# Mutations in an antibody Fv modelled against a phage gp6-like head-tail connector protein

Target, phage gp6-like head-tail connector protein (possibly a single domain): MWYPAKVTTAATAEPVTLDDVKRRLRVDFADEDVDIELMIASARDHAEKYCNVLFAEQTVELKCDCWGDLARLPVAPVSSVTSIAYVDTDGATQTLAADAYEQRLEGLEPAIVLAYGKQWPAIRSGSRITVTAVAGYEEAPPAVKHALLLFIADAYGTRENSKVDDWTALDALLCNFRRG

Starting Fv: VH: QVQLTESGPGLVAPSQSLSITCTVSGFSLTRYDVHWVRQPPGKGLEWLVVIYYDGGTAYNSALKSRLSISKDNSKSQVFLKMNSLQTDDTAMYYCARLRGPNYWGQGTTLTVSS VL: DIELTQSPATLSVTPGDSVSLSCRASQSIYFLLHWYQQKSHESPRLLIKYASALMSGIPSRFSGSGSGTDFTLSINSVETEDFGMYFCQQSASSRYTFGGGTKLEIK

Folding the sequences together gives this model.
Amino acid sequence: MWYPAKVTTAATAEPVTLDDVKRRLRVDFADEDVDIELMIASARDHAEKYCNVLFAEQTVELKCDCWGDLARLPVAPVSSVTSIAYVDTDGATQTLAADAYEQRLEGLEPAIVLAYGKQWPAIRSGSRITVTAVAGYEEAPPAVKHALLLFIADAYGTRENSKVDDWTALDALLCNFRRG
Amino acid sequence: QVQLTESGPGLVAPSQSLSITCTVSGFSLTRYDVHWVRQPPGKGLEWLVVIYYDGGTAYNSALKSRLSISKDNSKSQVFLKMNSLQTDDTAMYYCARLRGPNYWGQGTTLTVSS
Amino acid sequence: DIELTQSPATLSVTPGDSVSLSCRASQSIYFLLHWYQQKSHESPRLLIKYASALMSGIPSRFSGSGSGTDFTLSINSVETEDFGMYFCQQSASSRYTFGGGTKLEIK
């Protein structure tokens, strides 16, 4: 079983820029820049929860109970697994040798599998395995960026062309990026 | 500094009309929308209407036939009018700027009583 | 119109307790939910914007979470100044609506 992911290095950029959003909104003043930045972050968070996918690249620490859990990582996409740590039967923290496993990171179903001819080491009963990984799209897909801009435009201005009915179309833009 | 101040008649008889003025300072009505919200005594908040920076409007659908809103950008004033008042229109009436930083007036009480 | 249902209607707690207030929308409003505090004889005060964004000057013991239809305002270690009314409000439609409110009171 997987525990909630911990972000250890936050994303340095949002999927859409403040300037792109302001251009879409036709806003030419700075008075609302902070509020627009909050909208960007909230729209990304919403899309991430809807899709169960990270749309900004970040470093995460992932904890699970057993080696079998590695067959399906709890976040996607994953570009790399930096390390796997465990607690041995003597209570010491160990780092799993990189040649003991293979990273199967293509698409939205990332997995870590045992390398041919290797064995998982014994772990202390009740301890957790810690996976450190780089996760999230380096650059969000164009359809996701478009959906974010539409969410923010609706949040900002609730005028013509920002009606609730258009939100079904926004869900349709995101559905191809949903995990599970 | 941003301020909104409501002024209204206080006491009005049933079937008459309400006129409330919101006077704003610290921002331009050509750049920000203004909303009206009311709160009956001991009850929750009810959104009434918005006038957008460009003069467009949107109304609470249940009250649309009785409400009108207008503004004078040069005087920094927004005007709310409500017709055919009844006792259940008794409430505190607020004007507010809700997009961007959120600012509320202190409110003005309207009592509709014979 | 989009209906917001707040629960519980009243929440009685001792200072120092941690509490959660619920707001449920009749349809998805994505992240477009905002939380207000209102003390007696005062105008509403915005606490949280866009479901989770804490407003400047609001104590960090307040936090918001949720997306879609189910939203939560959390107060970690309630202080005596926190007692009062709490309202959620949606901006997903051009016609805004408020929830009915939750009263936070001393036990």
């Amino acid at each position: 079983m997987w525990y909630p992911a911990k972000v250890t290095t936050a994303a340095t950029a949002e999927p859409v820029t403040l300037d792109d959003v302001k251009r879409r909104l036709r806003v030419d003043f700075a008075d609302e820049d902070v509020d627009i930045e909050l909208m960007i972050a909230s729209a990304r968070d919403h899309a991430e929860k809807y899709c169960n996918v990270l749309f900004a690249e970040q470093t995460v620490e992932l904890k699970c109970d057993c080696w079998g859990d590695l067959a399906r990582l709890p976040v996607a996409p994953v570009s790399s697994v930096t390390s796997i740590a465990y607690v041995d039967t003597d209570g010491a923290t160990q780092t799993l040798a990189a040649d003991a496993y293979e990273q199967r990171l293509e698409g939205l179903e990332p997995a870590i599998v045992l390398a041919y001819g290797k064995q998982w080491p014994a772990i202390r009963s009740g301890s957790r395995i810690t996976v450190t990984a780089v996760a999230g799209y380096e650059e969000a897909p164009p359809a996701v960026k478009h959906a974010l801009l539409l969410f923010i435009a609706d949040a900002y201005g609730t005028r013509e062309n920002s009606k609730v009915d258009d939100w079904t179309a926004l869900d349709a833009l995101l559905c191809n990026f949903r995990r599970g | 500094q941003v301020q909104l101040t409501e002024s209204g008649p206080g006491l009005v008889a049933p079937s008459q009309s309400l006129s409330i003025t919101c006077t704003v300072s610290g921002f331009s009505l050509t750049r920000y929308d203004v909303h009206w919200v009311r709160q009956p005594p001991g009850k929750g908040l009810e959104w009434l209407v918005v006038i957008y920076y460009d003069g467009g409007t949107a109304y609470n659908s249940a009250l649309k036939s009785r409400l009108s809103i207008s503004k004078d950008n040069s005087k920094s004033q927004v005007f709310l009018k409500m017709n055919s008042l009844q006792t259940d229109d008794t409430a505190m009436y607020y004007c507010a700027r809700l997009r961007g930083p959120n600012y509320w007036g202190q409110g003005t009480t309207l009592t509709v009583s014979s | 119109d989009i209906e917001l249902t707040q629960s519980p209607a009243t929440l009685s707690v001792t200072p120092g307790d941690s509490v959660s207030l619920s707001c449920r929308a009749s349809q998805s409003i994505y992240f477009l939910l905002h939380w207000y505090q209102q003390k007696s004889h005062e105008s509403p005060r915005l606490l949280i914007k866009y479901a989770s964004a804490l407003m400047s000057g609001i104590p960090s013991r307040f936090s918001g979470s949720g997306s879609g239809t189910d939203f939560t305002l959390s107060i970690n270690s309630v202080e005596t100044e926190d007692f009062g009314m709490y309202f959620c409000q949606q901006s997903a439609s051009s016609r805004y609506t408020f929830g009915g409110g939750t009263k936070l009171e001393i036990k």

The site comprised helical surfaces around target D35–H46 and F151–Y156, flanked by loops bearing F29, E32, R159 and W167. The light chain mainly covered the helices, while the heavy chain mainly reached the loops. Binder residues carry H: (heavy) or L: (light) and are numbered sequentially along each chain; target residues have no prefix.

All structures and binding outcomes here were predicted computationally, not measured. Each candidate was built from and compared with the reference, the best design up to that point.

## H:Y32→D + L:S91→I

H:Y32 rested against E32, and L:S91 grazed T158. The candidate scored below the reference and had no reliable pose. Aspartate may have been repelled by D31 and E32, although the two mutations were not separated.

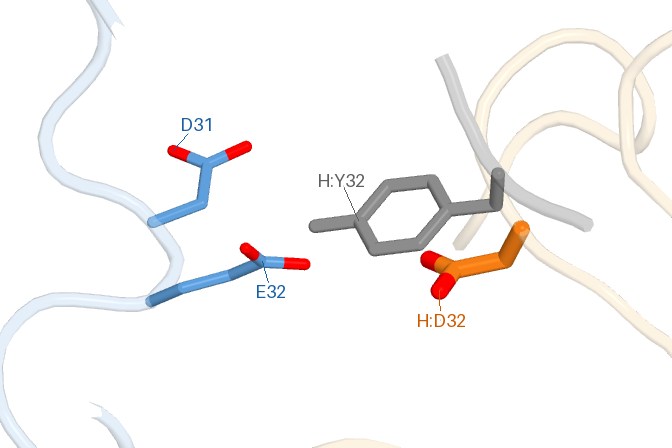
H:Y32→D near D31 and E32, with the old side chain gray, the new one orange and target residues blue. These views use one predicted model apiece and draw its polar contacts as dashes; the description keeps to bonds found in a majority of the models.

## L:Y50→H + L:S94→L

L:Y50 lay against D35, L38, M39 and S42, hydrogen-bonding to D35 and, through backbone, to S42; L:S94 contacted T158. The calculation strongly disfavored the pair, and the binding mode became uncertain. Histidine's shorter reach was one possible cause.

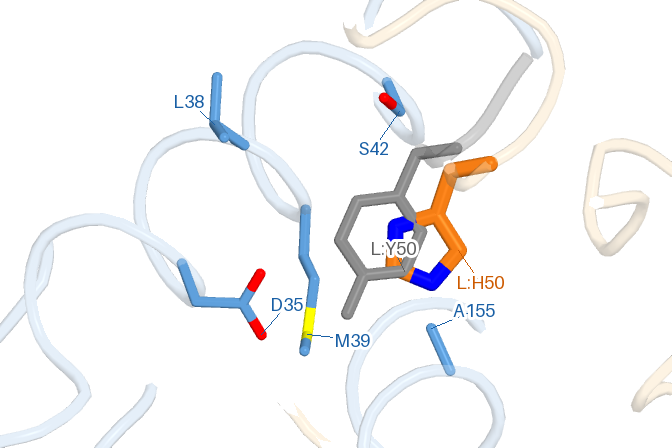
L:Y50→H with D35, L38, M39, S42 and A155.

## H:R31→N

H:R31 leaned on F29 and formed a salt bridge with D31. Predicted affinity was essentially unchanged, and the reference was kept. Asparagine lost the bridge and only brushed F29, suggesting that these contacts contributed little.

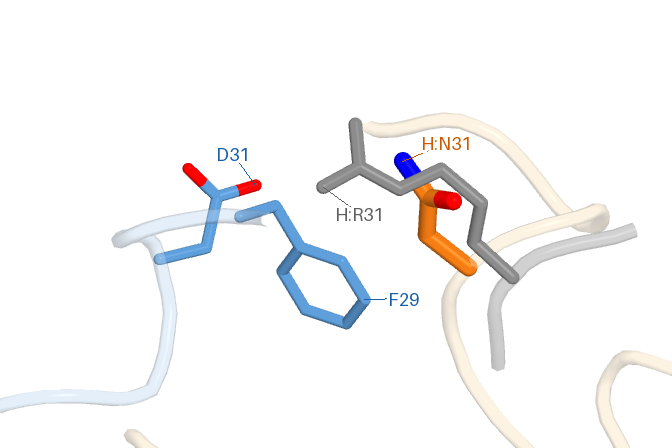
H:R31→N beside F29 and D31.

## L:A92→E

L:A92, in CDR-L3, made only marginal contact with W167. Glutamate was expected to enhance affinity, and this candidate became the reference.

L:E92 and L:S91 both formed backbone hydrogen bonds with K163, while H:D33 and H:Y52 engaged T158. Contacts from L:L32 to W167, L:S67 to H46 and L:S94 to T158 were lost. Better anchoring around T158 and K163 apparently outweighed those losses and the glutamate's proximity to the like-charged D154.

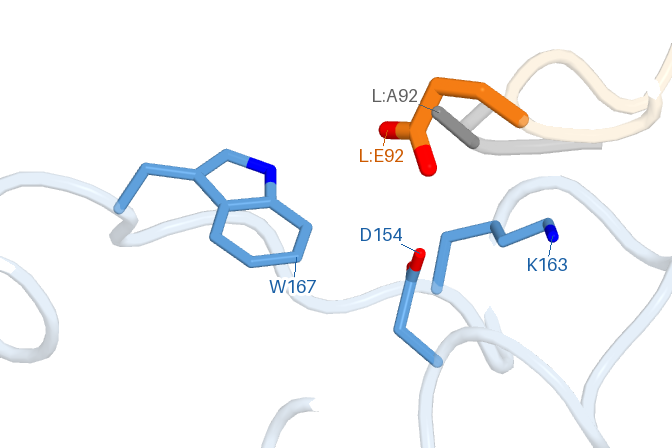
L:A92→E among D154, K163 and W167.

## H:Y32→H + L:S91→L

H:Y32 now skimmed D31 and E32, and L:S91 held its backbone hydrogen bond with K163. This candidate scored far below the reference, with no dependable placement. Like the earlier isoleucine, leucine may have crowded CDR-L3, but both came with a mutation of H:Y32.

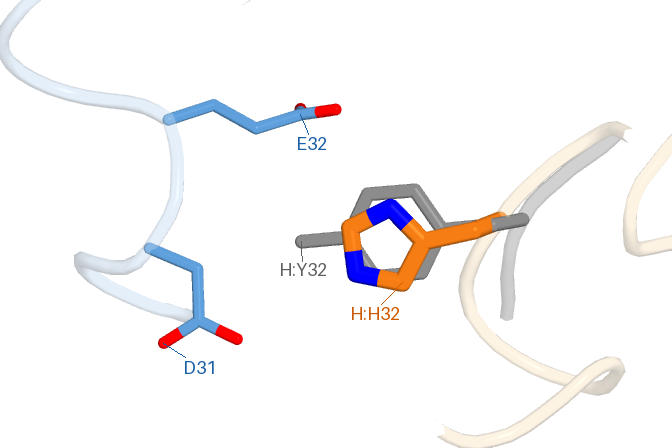
H:Y32→H overlaid on the reference pose, near D31 and E32.

## H:G56→S + L:E92→A

H:G56 lay at the edge of R159, and L:E92 had its backbone hydrogen bond with K163. The combination was expected to reduce affinity. Serine gained a hydrogen bond to R159, but alanine only grazed T158 and V164, and both bonds to K163 disappeared, as did that from H:D33 to T158. The reversion probably undid the earlier gain.

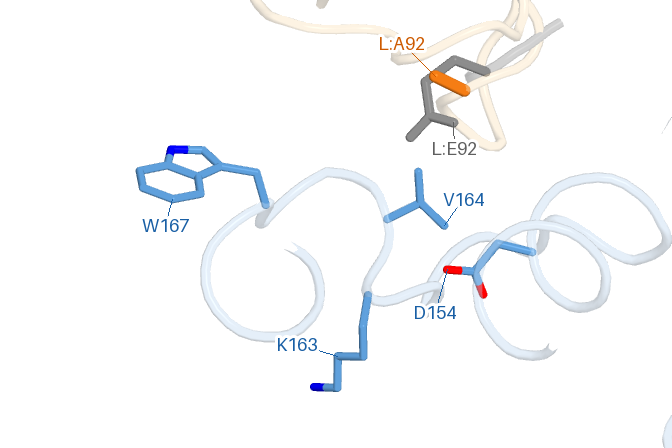
L:E92→A with D154, K163, V164 and W167.

## H:Y52→Q + L:E92→L

H:Y52 covered T158 and R159 and hydrogen-bonded to the T158 backbone; L:E92 sat between D154 and K163. The candidate was expected to be a weaker binder. Glutamine scarcely reached R159 and E160, while leucine, L:F31 and L:L32 met W167. This added hydrophobic contact seemingly did not compensate for the lost contacts along T158–K163.

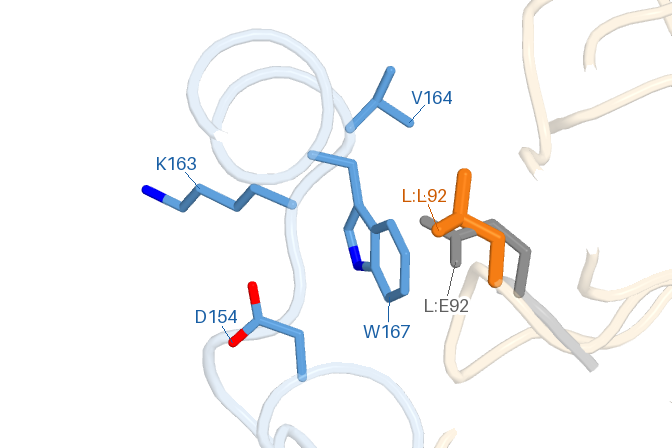
L:E92→L with D154, K163, V164 and W167.

## L:S94→G

L:S94 was now seated against R159 and E160. Glycine was disfavored by the calculation. It touched that loop only lightly, and although H:A58 and L:R95 picked up E160, H:D33 and H:Y52 lost their hold on T158. Serine may have helped position the loop for the heavy chain.

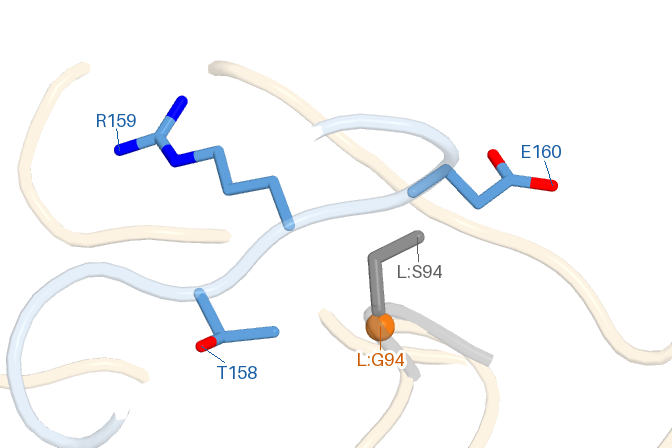
L:S94→G alongside T158, R159 and E160.

## L:Y30→E + L:K49→N

L:Y30 nestled against H46, F151 and W167, and framework residue L:K49 formed a salt bridge with D35. A large loss of affinity was predicted, and no convincing complex emerged. Either placing a carboxylate in an aromatic patch or removing the charge pair could have been responsible.

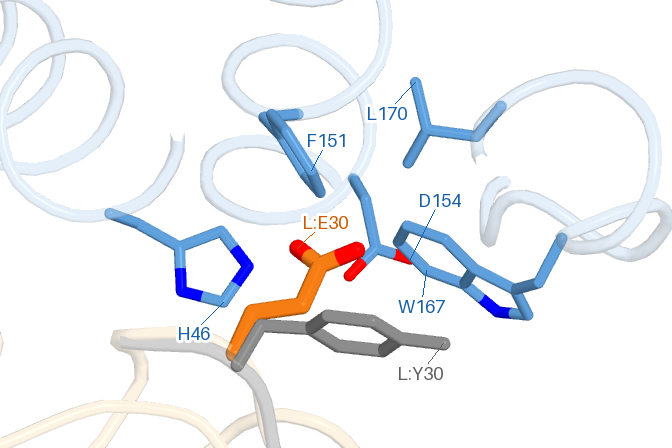
L:Y30→E overlaid on the reference pose, with H46, F151, D154, W167 and L170.

## H:D33→I

H:D33 hydrogen-bonded to T158. Isoleucine scored far below the reference and left the pose unresolved. Its branched, nonpolar side chain could not make that bond and may also have fitted poorly beside the target loop.

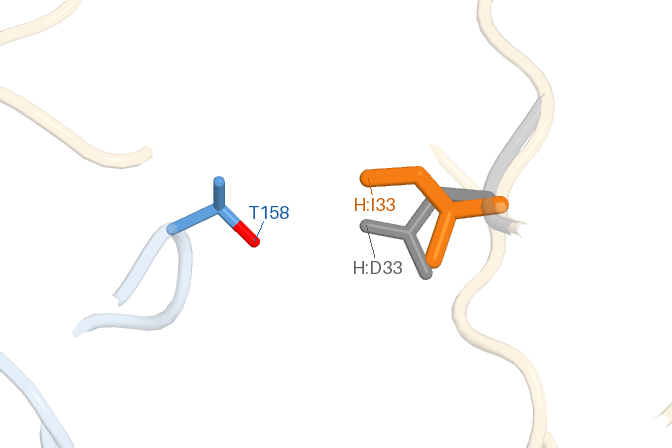
H:D33→I overlaid on the reference pose, next to T158.

## H:Y53→N + L:Y50→N

H:Y53 made glancing contact with R159, whereas L:Y50 spanned the helix from D35 to S42. The pair was strongly disfavored and could not be placed reliably. L:Y50, having more contacts to lose, was the likelier source.

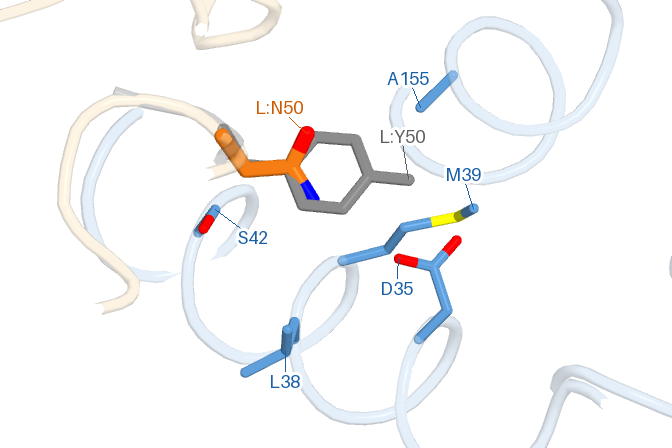
L:Y50→N overlaid on the reference pose, with D35, L38, M39, S42 and A155.

## H:R99→L + L:Y50→I

H:R99, in CDR-H3, formed a salt bridge with E32, lay against Y156 and hydrogen-bonded to its backbone; L:Y50 retained its helix contacts. This candidate was expected to be a much weaker binder, and its orientation was uncertain. Both aliphatic replacements removed polar anchors, so neither could be singled out.

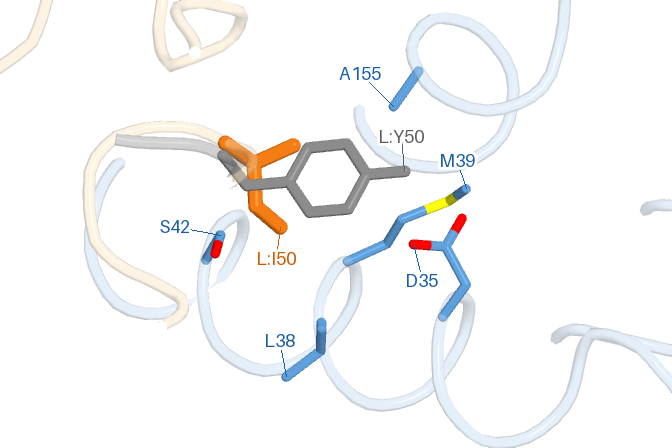
L:Y50→I overlaid on the reference pose, with D35, L38, M39, S42 and A155.

## L:F31→Y

L:F31 sat between two helices, touching S42, A43, H46, F151 and A155. Adding one hydroxyl was expected to reduce affinity sharply. No trustworthy pose was obtained, but the largely nonpolar pocket plausibly lacked space or a partner for that group.

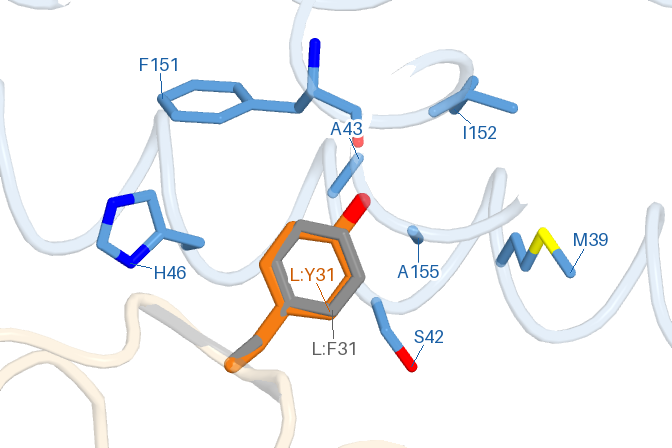
L:F31→Y overlaid on the reference pose, among M39, S42, A43, H46, F151, I152 and A155.

## H:G56→Y

H:G56, in CDR-H2, only just reached R159. The tyrosine candidate scored far below the reference and lacked a well-defined binding mode. The original contacts did not explain this; the ring may have been too bulky, or the turn may have relied on glycine's flexibility.

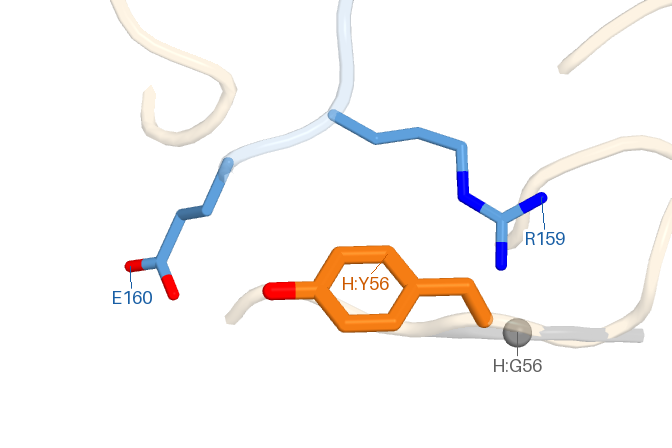
H:G56→Y overlaid on the reference pose, near R159 and E160.

## L:Y50→V

L:Y50 combined its hydrogen bond to D35 with ring packing over L38 and M39. The calculation strongly disfavored valine and gave no credible pose. This single mutation isolated the position: together with histidine, asparagine and isoleucine, it suggested a need for tyrosine's long, flat side chain and terminal hydroxyl.

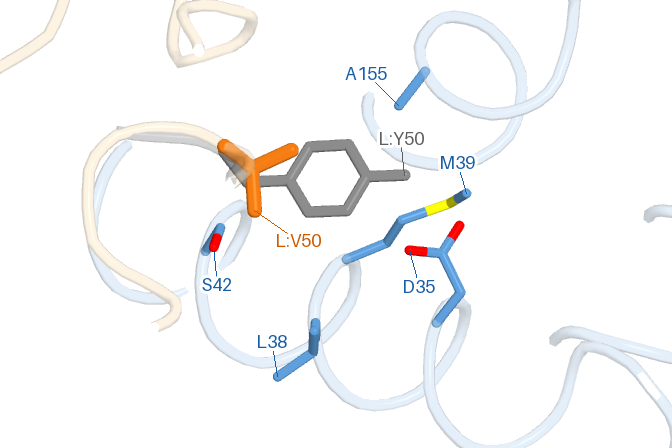
L:Y50→V overlaid on the reference pose, with D35, L38, M39, S42 and A155.

## L:Y30→F + L:S91→D

L:Y30 contacted H46, F151 and W167, and L:S91 had a backbone hydrogen bond with K163. The candidate was expected to be a stronger binder and became the reference.

Both replacements preserved those contacts. L:E92 gained a salt bridge with K163 and L:S67 regained its hydrogen bond to H46, although H:D33 lost its bond to T158. Phenylalanine may have suited the aromatic patch, and extra negative charge may have attracted K163, but their contributions were not separated.

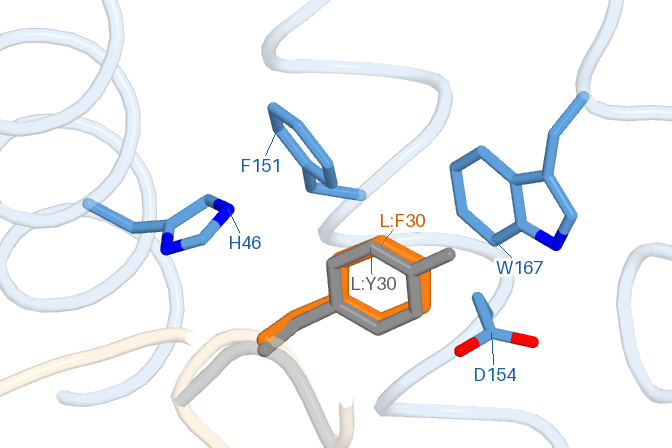
L:Y30→F with H46, F151, D154 and W167.

## H:Y53→T

H:Y53 had no persistent target contact in the new reference. Threonine scored about level with it and was not carried forward. It also made no lasting contact, consistent with a peripheral position.

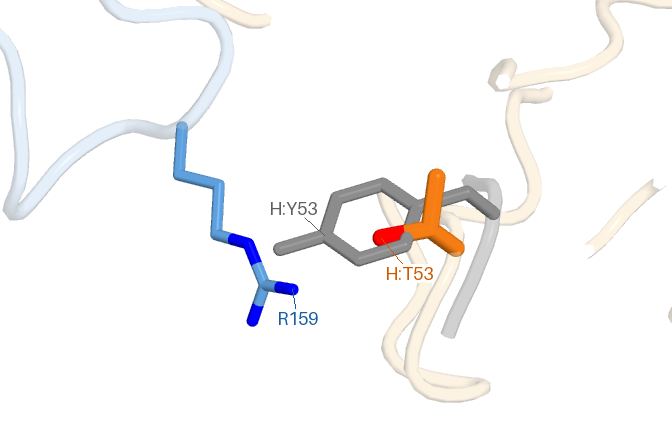
H:Y53→T near R159.

## Final design and preferences of the site

The best design carried L:Y30→F + L:S91→D + L:A92→E. It scored far above the starting Fv, and its interface was predicted with moderate confidence.

Final Fv: VH: QVQLTESGPGLVAPSQSLSITCTVSGFSLTRYDVHWVRQPPGKGLEWLVVIYYDGGTAYNSALKSRLSISKDNSKSQVFLKMNSLQTDDTAMYYCARLRGPNYWGQGTTLTVSS VL: DIELTQSPATLSVTPGDSVSLSCRASQSIFFLLHWYQQKSHESPRLLIKYASALMSGIPSRFSGSGSGTDFTLSINSVETEDFGMYFCQQDESSRYTFGGGTKLEIK

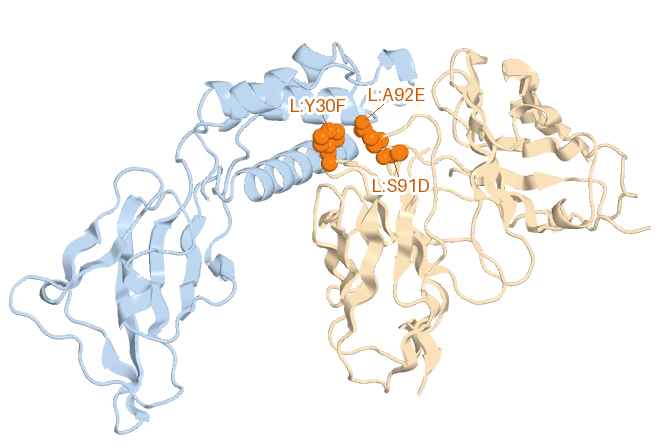
The final complex, with the target pale blue, the binder pale orange and side chains differing from the start as orange spheres.

The predictions favored an aromatic light-chain core: tyrosine at L:50 along D35–S42, phenylalanine at L:31 between the helices, and a ring at L:30 against H46, F151 and W167. They also favored an acidic CDR-L3 facing K163, with glutamate at L:92 best supported, and serine over glycine at L:94.

Around this core, the best model paired L:K49 with D35, H:R99 with E32 and H:D54 with R159, and laid H:Y52 over T158 and R159; none of these was tested alone. H:31 and H:53 each tolerated a smaller polar residue.

The calculations argued against shortening L:Y50, adding a hydroxyl to L:F31, or placing bulky hydrophobic residues at H:33 or H:56. Aliphatic residues at L:91 and replacements of H:Y32 were also disfavored, though only in combination.